A binder for this site on Flavobacterium phosphoglycerate mutase faced a mixed chemical problem: covering a helical surface bearing tryptophan, alanine and leucine while accommodating the acidic side chains and polar loops around it.

Target sequence: MKQIYLIFSLFLITSLYSQEATTTIYLIRHAEKADNSKDPELSAAGTTRAQKWAKYFKAKPIDYFFVTQYQITALTAWPIAEAQDKHLFETYDPTLPLMGLANKYRGKTLLITGHSNTIPAAINELLGSEVYTDIPETEFGNLYIITITGAKISHTRIKP

Starting minibinder: MSEEDRRRVDELMEEIAEELEERVGENVDRLSFSERKRIHFEVLEPRLKGASEEIKDRIYIRIQLELPAFKKVDLKEIRRRLR

Structure prediction before any mutation:
């Protein structure tokens, strides 16, 4: 009788661990640029916004940071990553489906820093419908929050 | 950052990138702690000593963005582990 209870307990524990993991994806546009050069730096306003993002995410642990090849995305994310004692970015291809990243990093929390057109397009592709428009050139501070648990996808956009 | 600082970052990055590409090559997926430590003391520290933290951080960022062998390599970690 004791071994039957132990076997049942082990089965219950393994059943609990087989529950679907939730993947969280935060997406932000890079902060204000200093100029219209090919690979611009942050403006003073952009630097202030990056610090504001760092404060926002301080109590929200991020497992992985994704940026594009343009330095402004890394510069925007750097204060966030520094506040969490992380200094490793991965470049991502904004033309590839977000579900690919979500599957590769299943159960993790991701921050994607990208561009005004590619972020809404990637979310819309994931959702299968045109939910979000391109971000206006002068609009900054939007946070897109995506969660994926199995087949269930939630999404929201806030300005914290 | 000032235009002077930007030019200094460009100059430092050119020197550092050349040295890193000679030492590491193209076939490295990961660098061990010992290899990153060697890079820190032989390549980064001699060239970045005396530079502001802003300039140093810009170099770390550019290495990860511009050098294929270093896209997944945290070279700033060495400074943390050596404290």
């Amino acid at each position: 009788m004791k071994q039957i209870y132990l076997i049942f307990s082990l089965f219950l524990i393994t059943s609990l661990y087989s529950q679907e993991a939730t993947t969280t994806i935060y997406l932000i546009r890079h902060a204000e640029k200093a100029d219209n050069s090919k690979d611009p730096e942050l403006s003073a306003a952009g630097t202030t916004r990056a610090q504001k993002w760092a404060k926002y995410f301080k109590a929200k642990p991020i497992d992985y940071f994704f940026v594009t090849q343009y330095q402004i995305t890394a510069l925007t994310a750097w204060p966030i990553a520094e506040a969490q004692d992380k200094h490793l970015f991965e470049t991502y291809d904004p033309t590839l489906p977000l579900m690919g990243l979500a599957n590769k990093y299943r159960g993790k929390t991701l921050l994607i820093t990208g561009h005004s057109n590619t972020i809404p397009a990637a979310i819309n592709e994931l959702l299968g419908s045109e939910v979000y428009t391109d971000i206006p050139e002068t609009e900054f501070g939007n946070l897109y929050i995506i969660t994926i648990t199995g087949a269930k996808i939630s999404h929201t956009r806030i300005k914290p | 950052m000032s235009e002077e600082d930007r030019r200094r970052v460009d100059e430092l990055m050119e020197e550092i990138a050349e040295e890193l590409e000679e030492r590491v090559g193209e076939n490295v997926d990961r660098l061990s702690f010992s290899e990153r430590k060697r890079i820190h003391f032989e390549v980064l520290e001699p060239r970045l000593k005396g530079a502001s933290e802003e300039i140093k951080d810009r170099i770390y960022i550019r290495i990860q963005l511009e050098l294929p062998a270093f896209k997944k390599v945290d070279l700033k970690e060495i400074r943390r582990r050596l404290r």

All structures and outcomes were computed, with nothing measured in a laboratory. Each mutant was made from, and compared with, the best design so far, called the incumbent. Residues belong to the binder unless marked as the target's.

## Mutant 1

With leucine 65 to alanine, lysine 71 to arginine and aspartate 74 to glutamate, predicted binding was severely compromised. Leu65 had rested against target Gln71 and Ala74, and Asp74 against target His87. The mutant could not be placed reliably, so lost packing was only a possible cause.

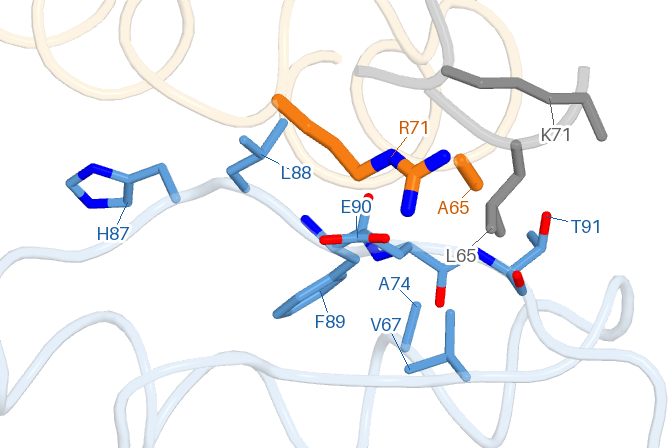
Leucine 65 to alanine and lysine 71 to arginine, overlaid on the incumbent's pose, with old side chains gray, new ones orange and target residues, including Ala74 and Phe89, blue. These views use one predicted model apiece and draw its polar contacts as dashes; the description keeps to bonds found in a majority of the models.

## Mutant 2

For histidine 40 to alanine and leucine 75 to isoleucine, the prediction was that binding went up sharply, and this became the incumbent. Ile75 met target His87, whereas Leu75 had lacked a stable partner; position 40 stayed off the interface. Salt bridges formed from Lys76 to target Asp85 and from Arg79 to target Glu82, suggesting a better-seated fourth helix, although neither mutation was tested alone.

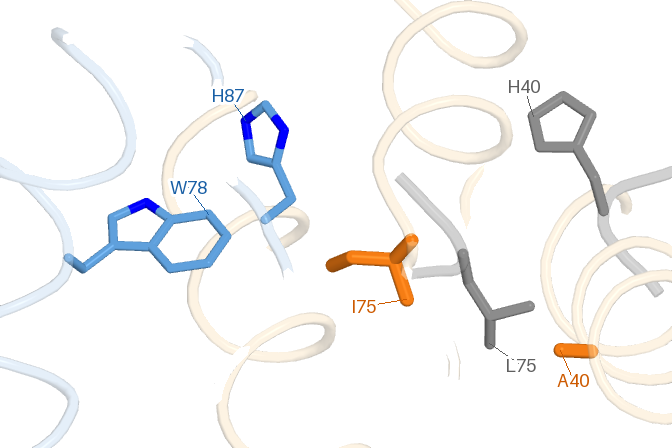
Leucine 75 to isoleucine and histidine 40 to alanine, with target Trp78 and His87.

## Mutant 3

When the binder took on leucine 65 to serine and arginine 79 to asparagine, the result was a large predicted loss of binding. No dependable pose emerged. Serine offered little nonpolar surface, and neutral asparagine could not replace Arg79's salt bridge to target Glu82.

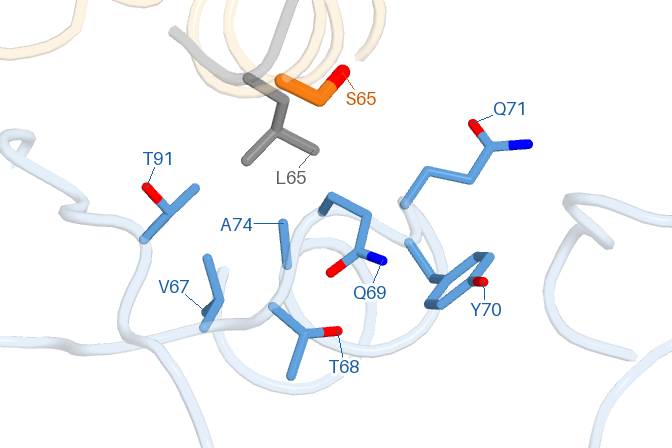
Leucine 65 to serine, overlaid on the incumbent's pose, with target Gln71 and Ala74.

## Mutant 4

Where arginine 6 to glutamate, methionine 13 to phenylalanine and alanine 69 to glycine were made, predicted affinity fell steeply. Position 6 traded its salt bridge with target Glu41 for a like-charge encounter, and Gln64 lost its hydrogen bond to the target's Phe89 backbone. The other mutations lay off the interface but might have disturbed the fold.

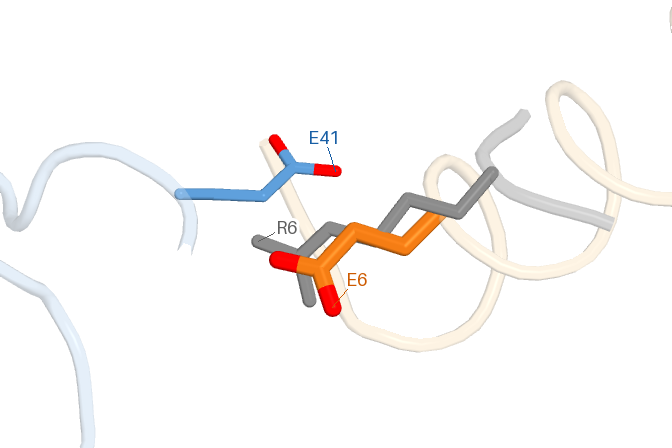
Arginine 6 to glutamate, with target Glu41.

## Mutant 5

Arginine 62 to lysine, leucine 65 to isoleucine and aspartate 74 to glutamate made predicted binding weaker. Ile65 packed against target Gln71 and Ala74, which the incumbent's Leu65 only grazed. Lys62 still brushed target Gln71, and Glu74 lost a marginal contact. These changes did not clearly explain the decline.

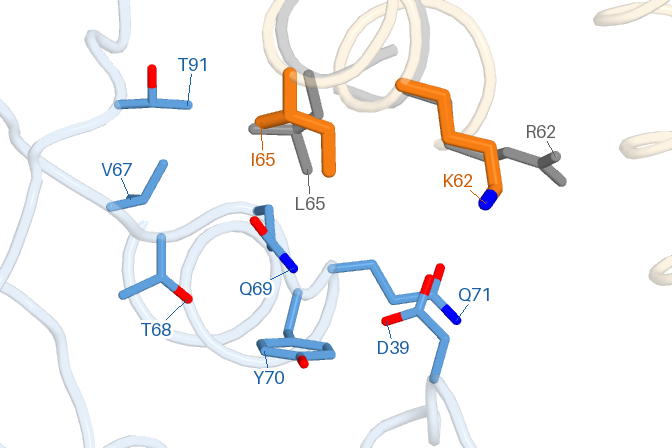
Leucine 65 to isoleucine and arginine 62 to lysine, with target Val67 through Gln71.

## Mutant 6

Once arginine 6 to phenylalanine, lysine 76 to histidine and arginine 79 to tyrosine were introduced, the modelled interaction weakened greatly. Salt bridges to target Glu41, Asp85 and Glu82 gave way to packing or hydrogen bonds, probably poorer complements to this acidic surface.

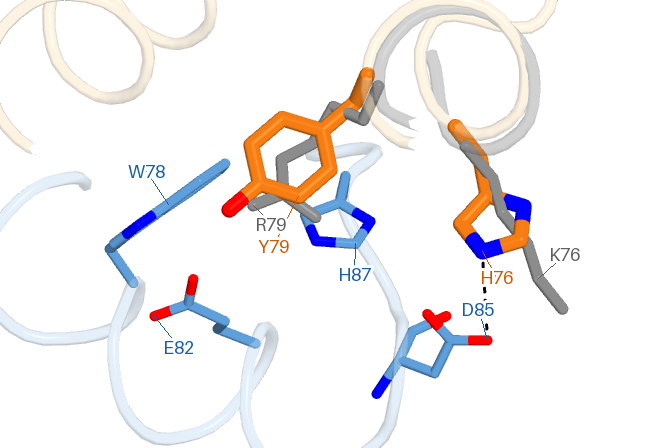
Arginine 79 to tyrosine and lysine 76 to histidine, with target Trp78, Glu82, Asp85 and His87.

## Mutant 7

With glutamine 64 to tryptophan and aspartate 74 to tyrosine, binding was expected to suffer badly. Gln64 had hydrogen-bonded to the target backbone at His87 and Phe89. Trp64 merely lay against that loop, suggesting that bulk could not replace the amide. Tyr74 found no lasting partner.

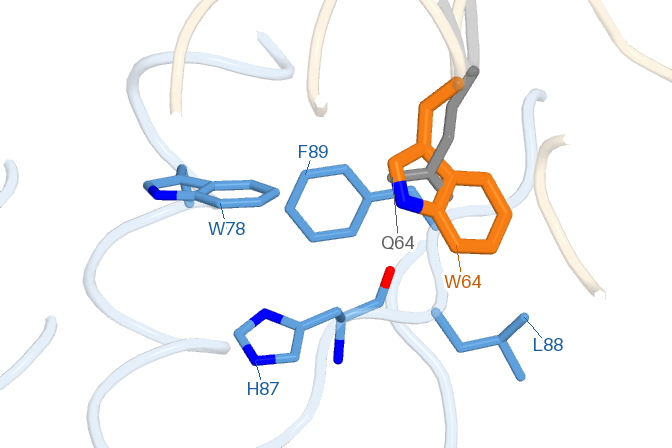
Glutamine 64 to tryptophan, with target His87, Leu88 and Phe89.

## Mutant 8

For leucine 20 to phenylalanine and glutamine 64 to serine, computed binding was far down. Ser64 only skimmed target Phe89, apparently too short to keep glutamine's hydrogen bonds. Phe20, off the interface, might also have contributed.

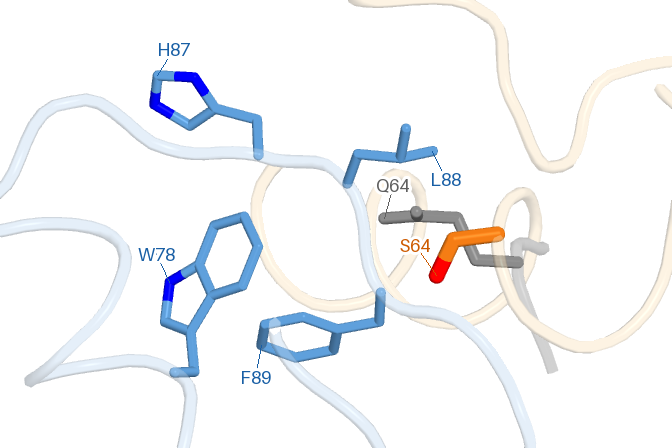
Glutamine 64 to serine, with target His87, Leu88 and Phe89.

## Mutant 9

Taking on tyrosine 60 to glycine, leucine 65 to glutamine and arginine 83 to glutamate brought a large predicted loss of binding. The original residues had touched the target only lightly, yet no trustworthy pose remained. Glycine might have loosened the third helix, while glutamine made a nonpolar position polar.

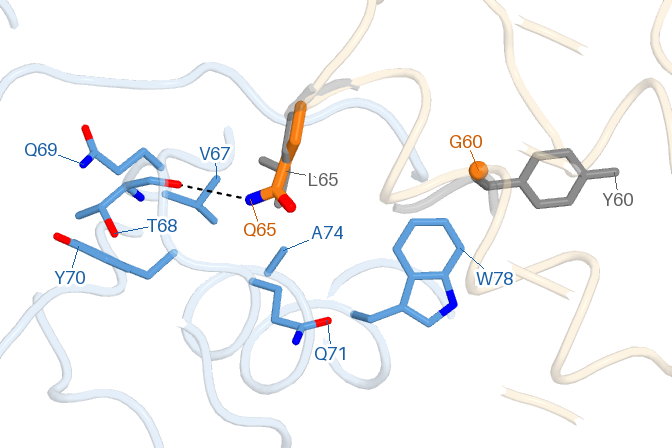
Leucine 65 to glutamine and tyrosine 60 to glycine, with target Gln71, Ala74 and Trp78.

## Mutant 10

Where glutamate 3 to serine, arginine 6 to glutamate and glutamate 18 to lysine were made, predicted affinity climbed, giving a new incumbent. Position 6 again lost its salt bridge to target Glu41, so that loss alone hardly explained mutant 4. Positions 3 and 18 stayed off the interface. The gain perhaps arose indirectly: Lys71 now engaged the target's Phe89 backbone and Glu90 carboxylate, and Tyr60 met target His87.

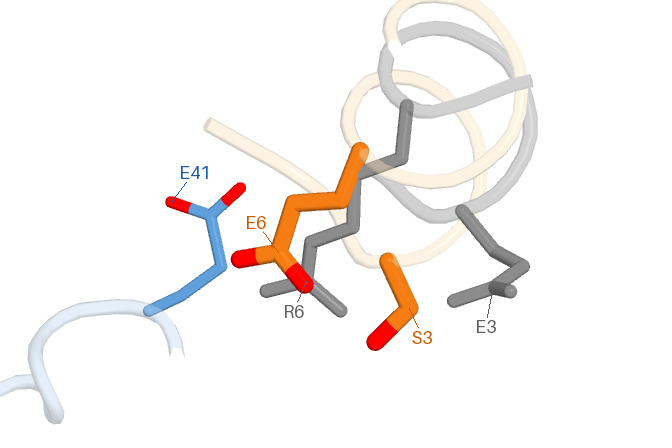
Arginine 6 to glutamate and glutamate 3 to serine, with target Glu41.

## Mutant 11

Phenylalanine 33 to aspartate, glutamate 66 to asparagine and lysine 72 to valine made predicted binding stronger, and all were carried forward. None of these positions consistently touched the target before or after, leaving the cause uncertain. Elsewhere, Arg58 settled against target Glu41, and Tyr60 replaced Gln64 in hydrogen-bonding to the target's His87 backbone.

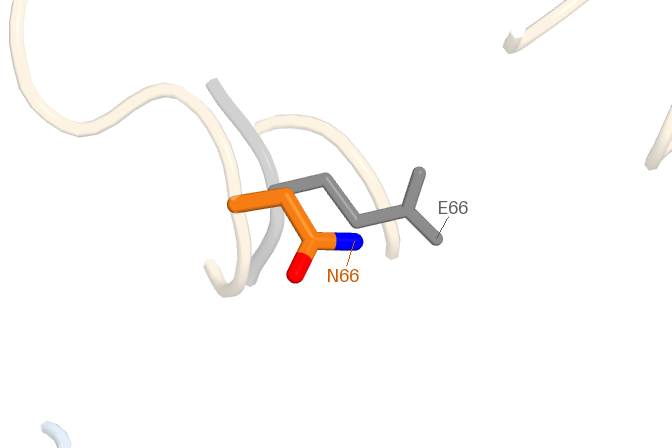
Glutamate 66 to asparagine, with no target residue near enough to draw.

## Mutant 12

Once arginine 58 to aspartate, arginine 62 to histidine and lysine 76 to arginine were introduced, the modelled interaction weakened severely. Arg58 had paired with target Glu41 and leaned on target Leu75; Asp58 did neither and set acid beside acid. This plausibly outweighed His62's new hydrogen bond to target Gln71. Arg76 kept the bridge to target Asp85.

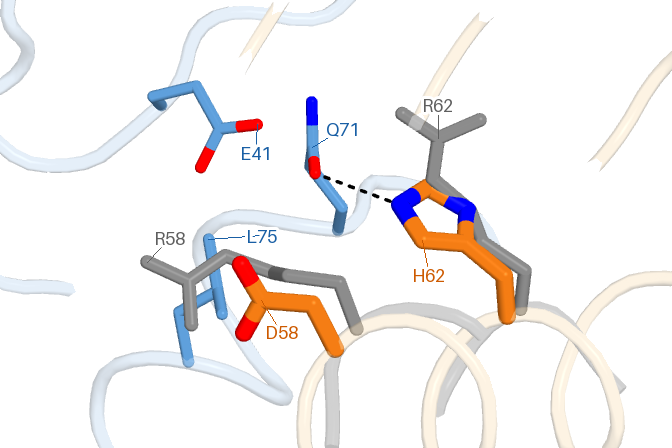
Arginine 58 to aspartate and arginine 62 to histidine, with target Glu41, Gln71 and Leu75.

## Mutant 13

With glutamate 6 to lysine and isoleucine 61 to glutamine, predicted binding was heavily compromised. Lys6 relieved the like-charge pairing with target Asp35 and Glu41 but formed no salt bridge. Gln61 still met target Trp78, though its amide probably suited that ring less than isoleucine's hydrocarbon had.

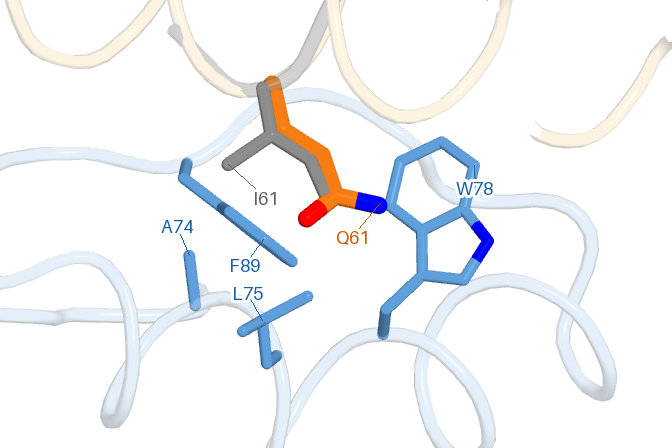
Isoleucine 61 to glutamine, with target Ala74, Leu75, Trp78 and Phe89.

## Mutant 14

For leucine 65 to valine, lysine 71 to leucine and isoleucine 75 to methionine, computed binding was sharply down. The shorter Val65 kept target Gln71 but lost target Ala74, Leu71 gave up the bonds to target Phe89 and Glu90, and Met75 left target His87. Any of these losses could have mattered.

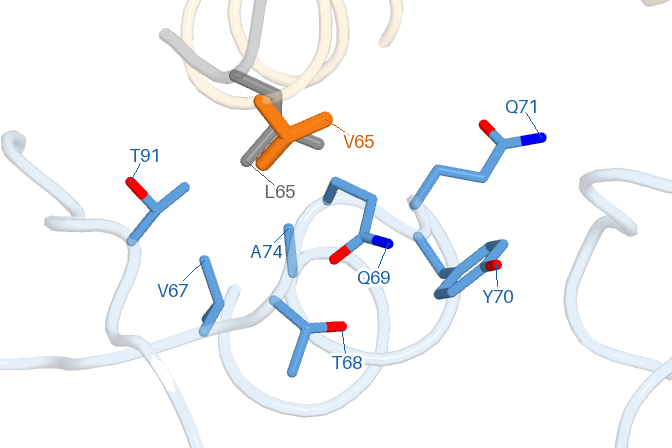
Leucine 65 to valine, with target Gln71 and Ala74.

## Mutant 15

When the binder took on arginine 62 to methionine, lysine 71 to glutamate and isoleucine 75 to glycine, a large loss of binding was predicted. The complex could not be modelled confidently. Glu71 presumably repelled lysine's former partner, target Glu90, while Gly75 had no side chain to offer target His87.

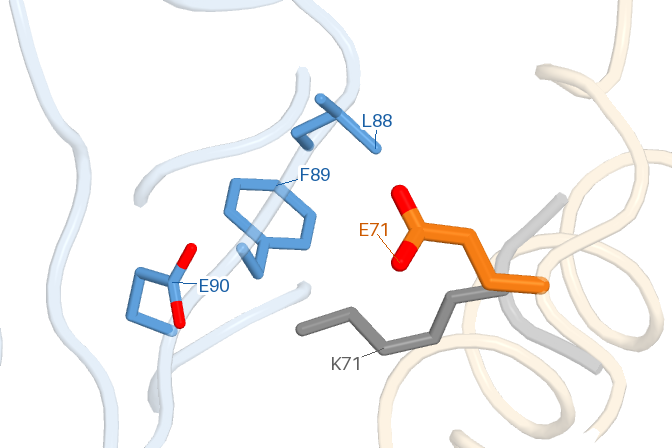
Lysine 71 to glutamate, overlaid on the incumbent's pose, with target Leu88, Phe89 and Glu90.

## Mutant 16

Where glutamate 6 to arginine and isoleucine 75 to proline were made, predicted affinity fell. Arg6 touched target Glu41 without regaining its salt bridge. Pro75 kept target His87 and added target Trp78, so the contacts offered no clear explanation; proline might have strained the fourth helix.

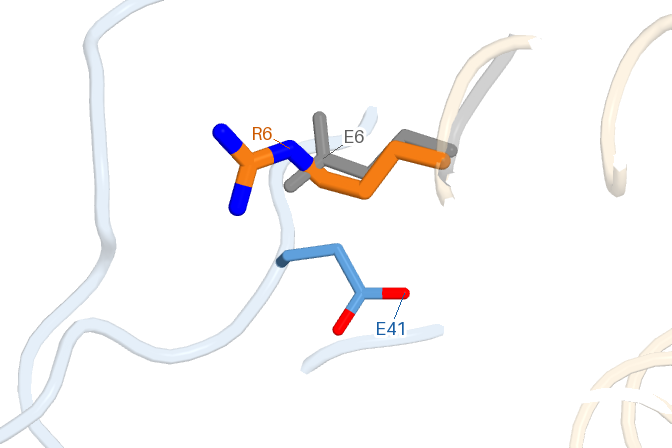
Glutamate 6 to arginine, with target Glu41.

## Mutant 17

Arginine 62 to alanine and leucine 65 to glutamine made predicted binding much weaker. Ala62 lost a glancing contact. Gln65 hydrogen-bonded to the target backbone at Thr68 and Tyr70 but lost leucine's packing against target Gln71. The new bonds perhaps failed to repay the cost of stripping water from the amide.

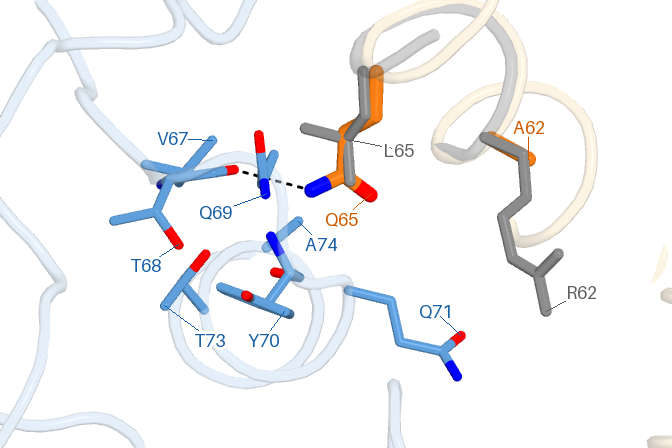
Leucine 65 to glutamine and arginine 62 to alanine, with target Thr68, Tyr70, Gln71 and Ala74.

## Mutant 18

Once methionine 1 to asparagine, tyrosine 60 to glutamine and arginine 79 to methionine were introduced, the modelled interaction weakened greatly. Asn1 left target Glu41, and Met79 forfeited the salt bridge to target Glu82. Gln60 still touched target Trp78 and His87 but lacked tyrosine's hydrogen bond to the latter's backbone. The losses may have added up.

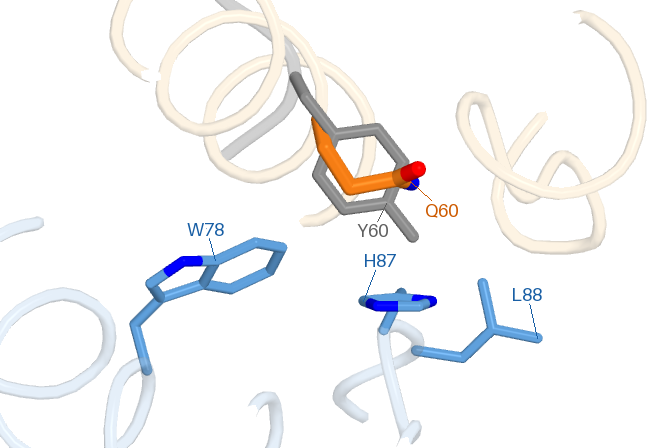
Tyrosine 60 to glutamine, with target Trp78, His87 and Leu88.

## What the target asked of a binder

Mutant 11 was the best design overall, with a confidently modelled interface and predicted binding far better than the start's. It combined its own mutations with those of mutants 2 and 10.

Final sequence: MSSEDERRVDELMEEIAKELEERVGENVDRLSDSERKRIAFEVLEPRLKGASEEIKDRIYIRIQLNLPAFKVVDIKEIRRRLR

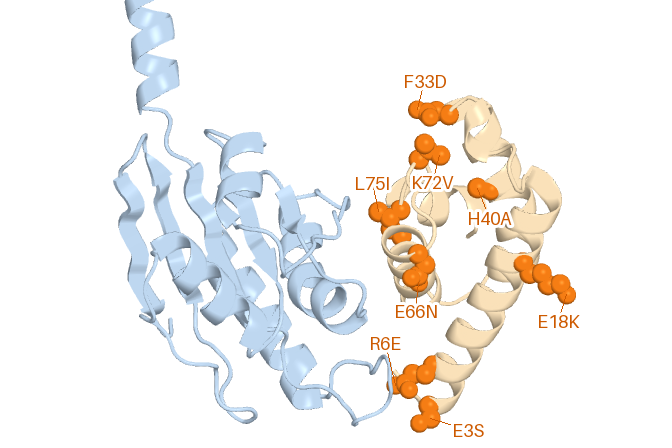
The final complex, with the target pale blue, the binder pale orange and side chains that differ from the start as orange spheres.

Because mutations always came in groups, preferences at single positions remained inferences. The predictions favored a nonpolar center: Ile61 and aromatic Tyr60 against target Trp78, Leu65 against target Gln71 and Ala74, and Ile75 against target His87. Around it they favored positive side chains, with Arg58, Lys71, Lys76 and Arg79 meeting target Glu41, Glu90, Asp85 and Glu82, respectively. They also favored side chains able to hydrogen-bond to the target backbone at His87 and Phe89, a role filled first by Gln64 and later by Tyr60 and Lys71.

The predictions disfavored designs with smaller or polar residues at 65, glutamine at 60 or 61, acids at 58 or 71, neutral residues at 79, or serine or tryptophan at 64. Not every charge needed a complement, however: the best design kept Glu6 beside target Asp35 and Glu41.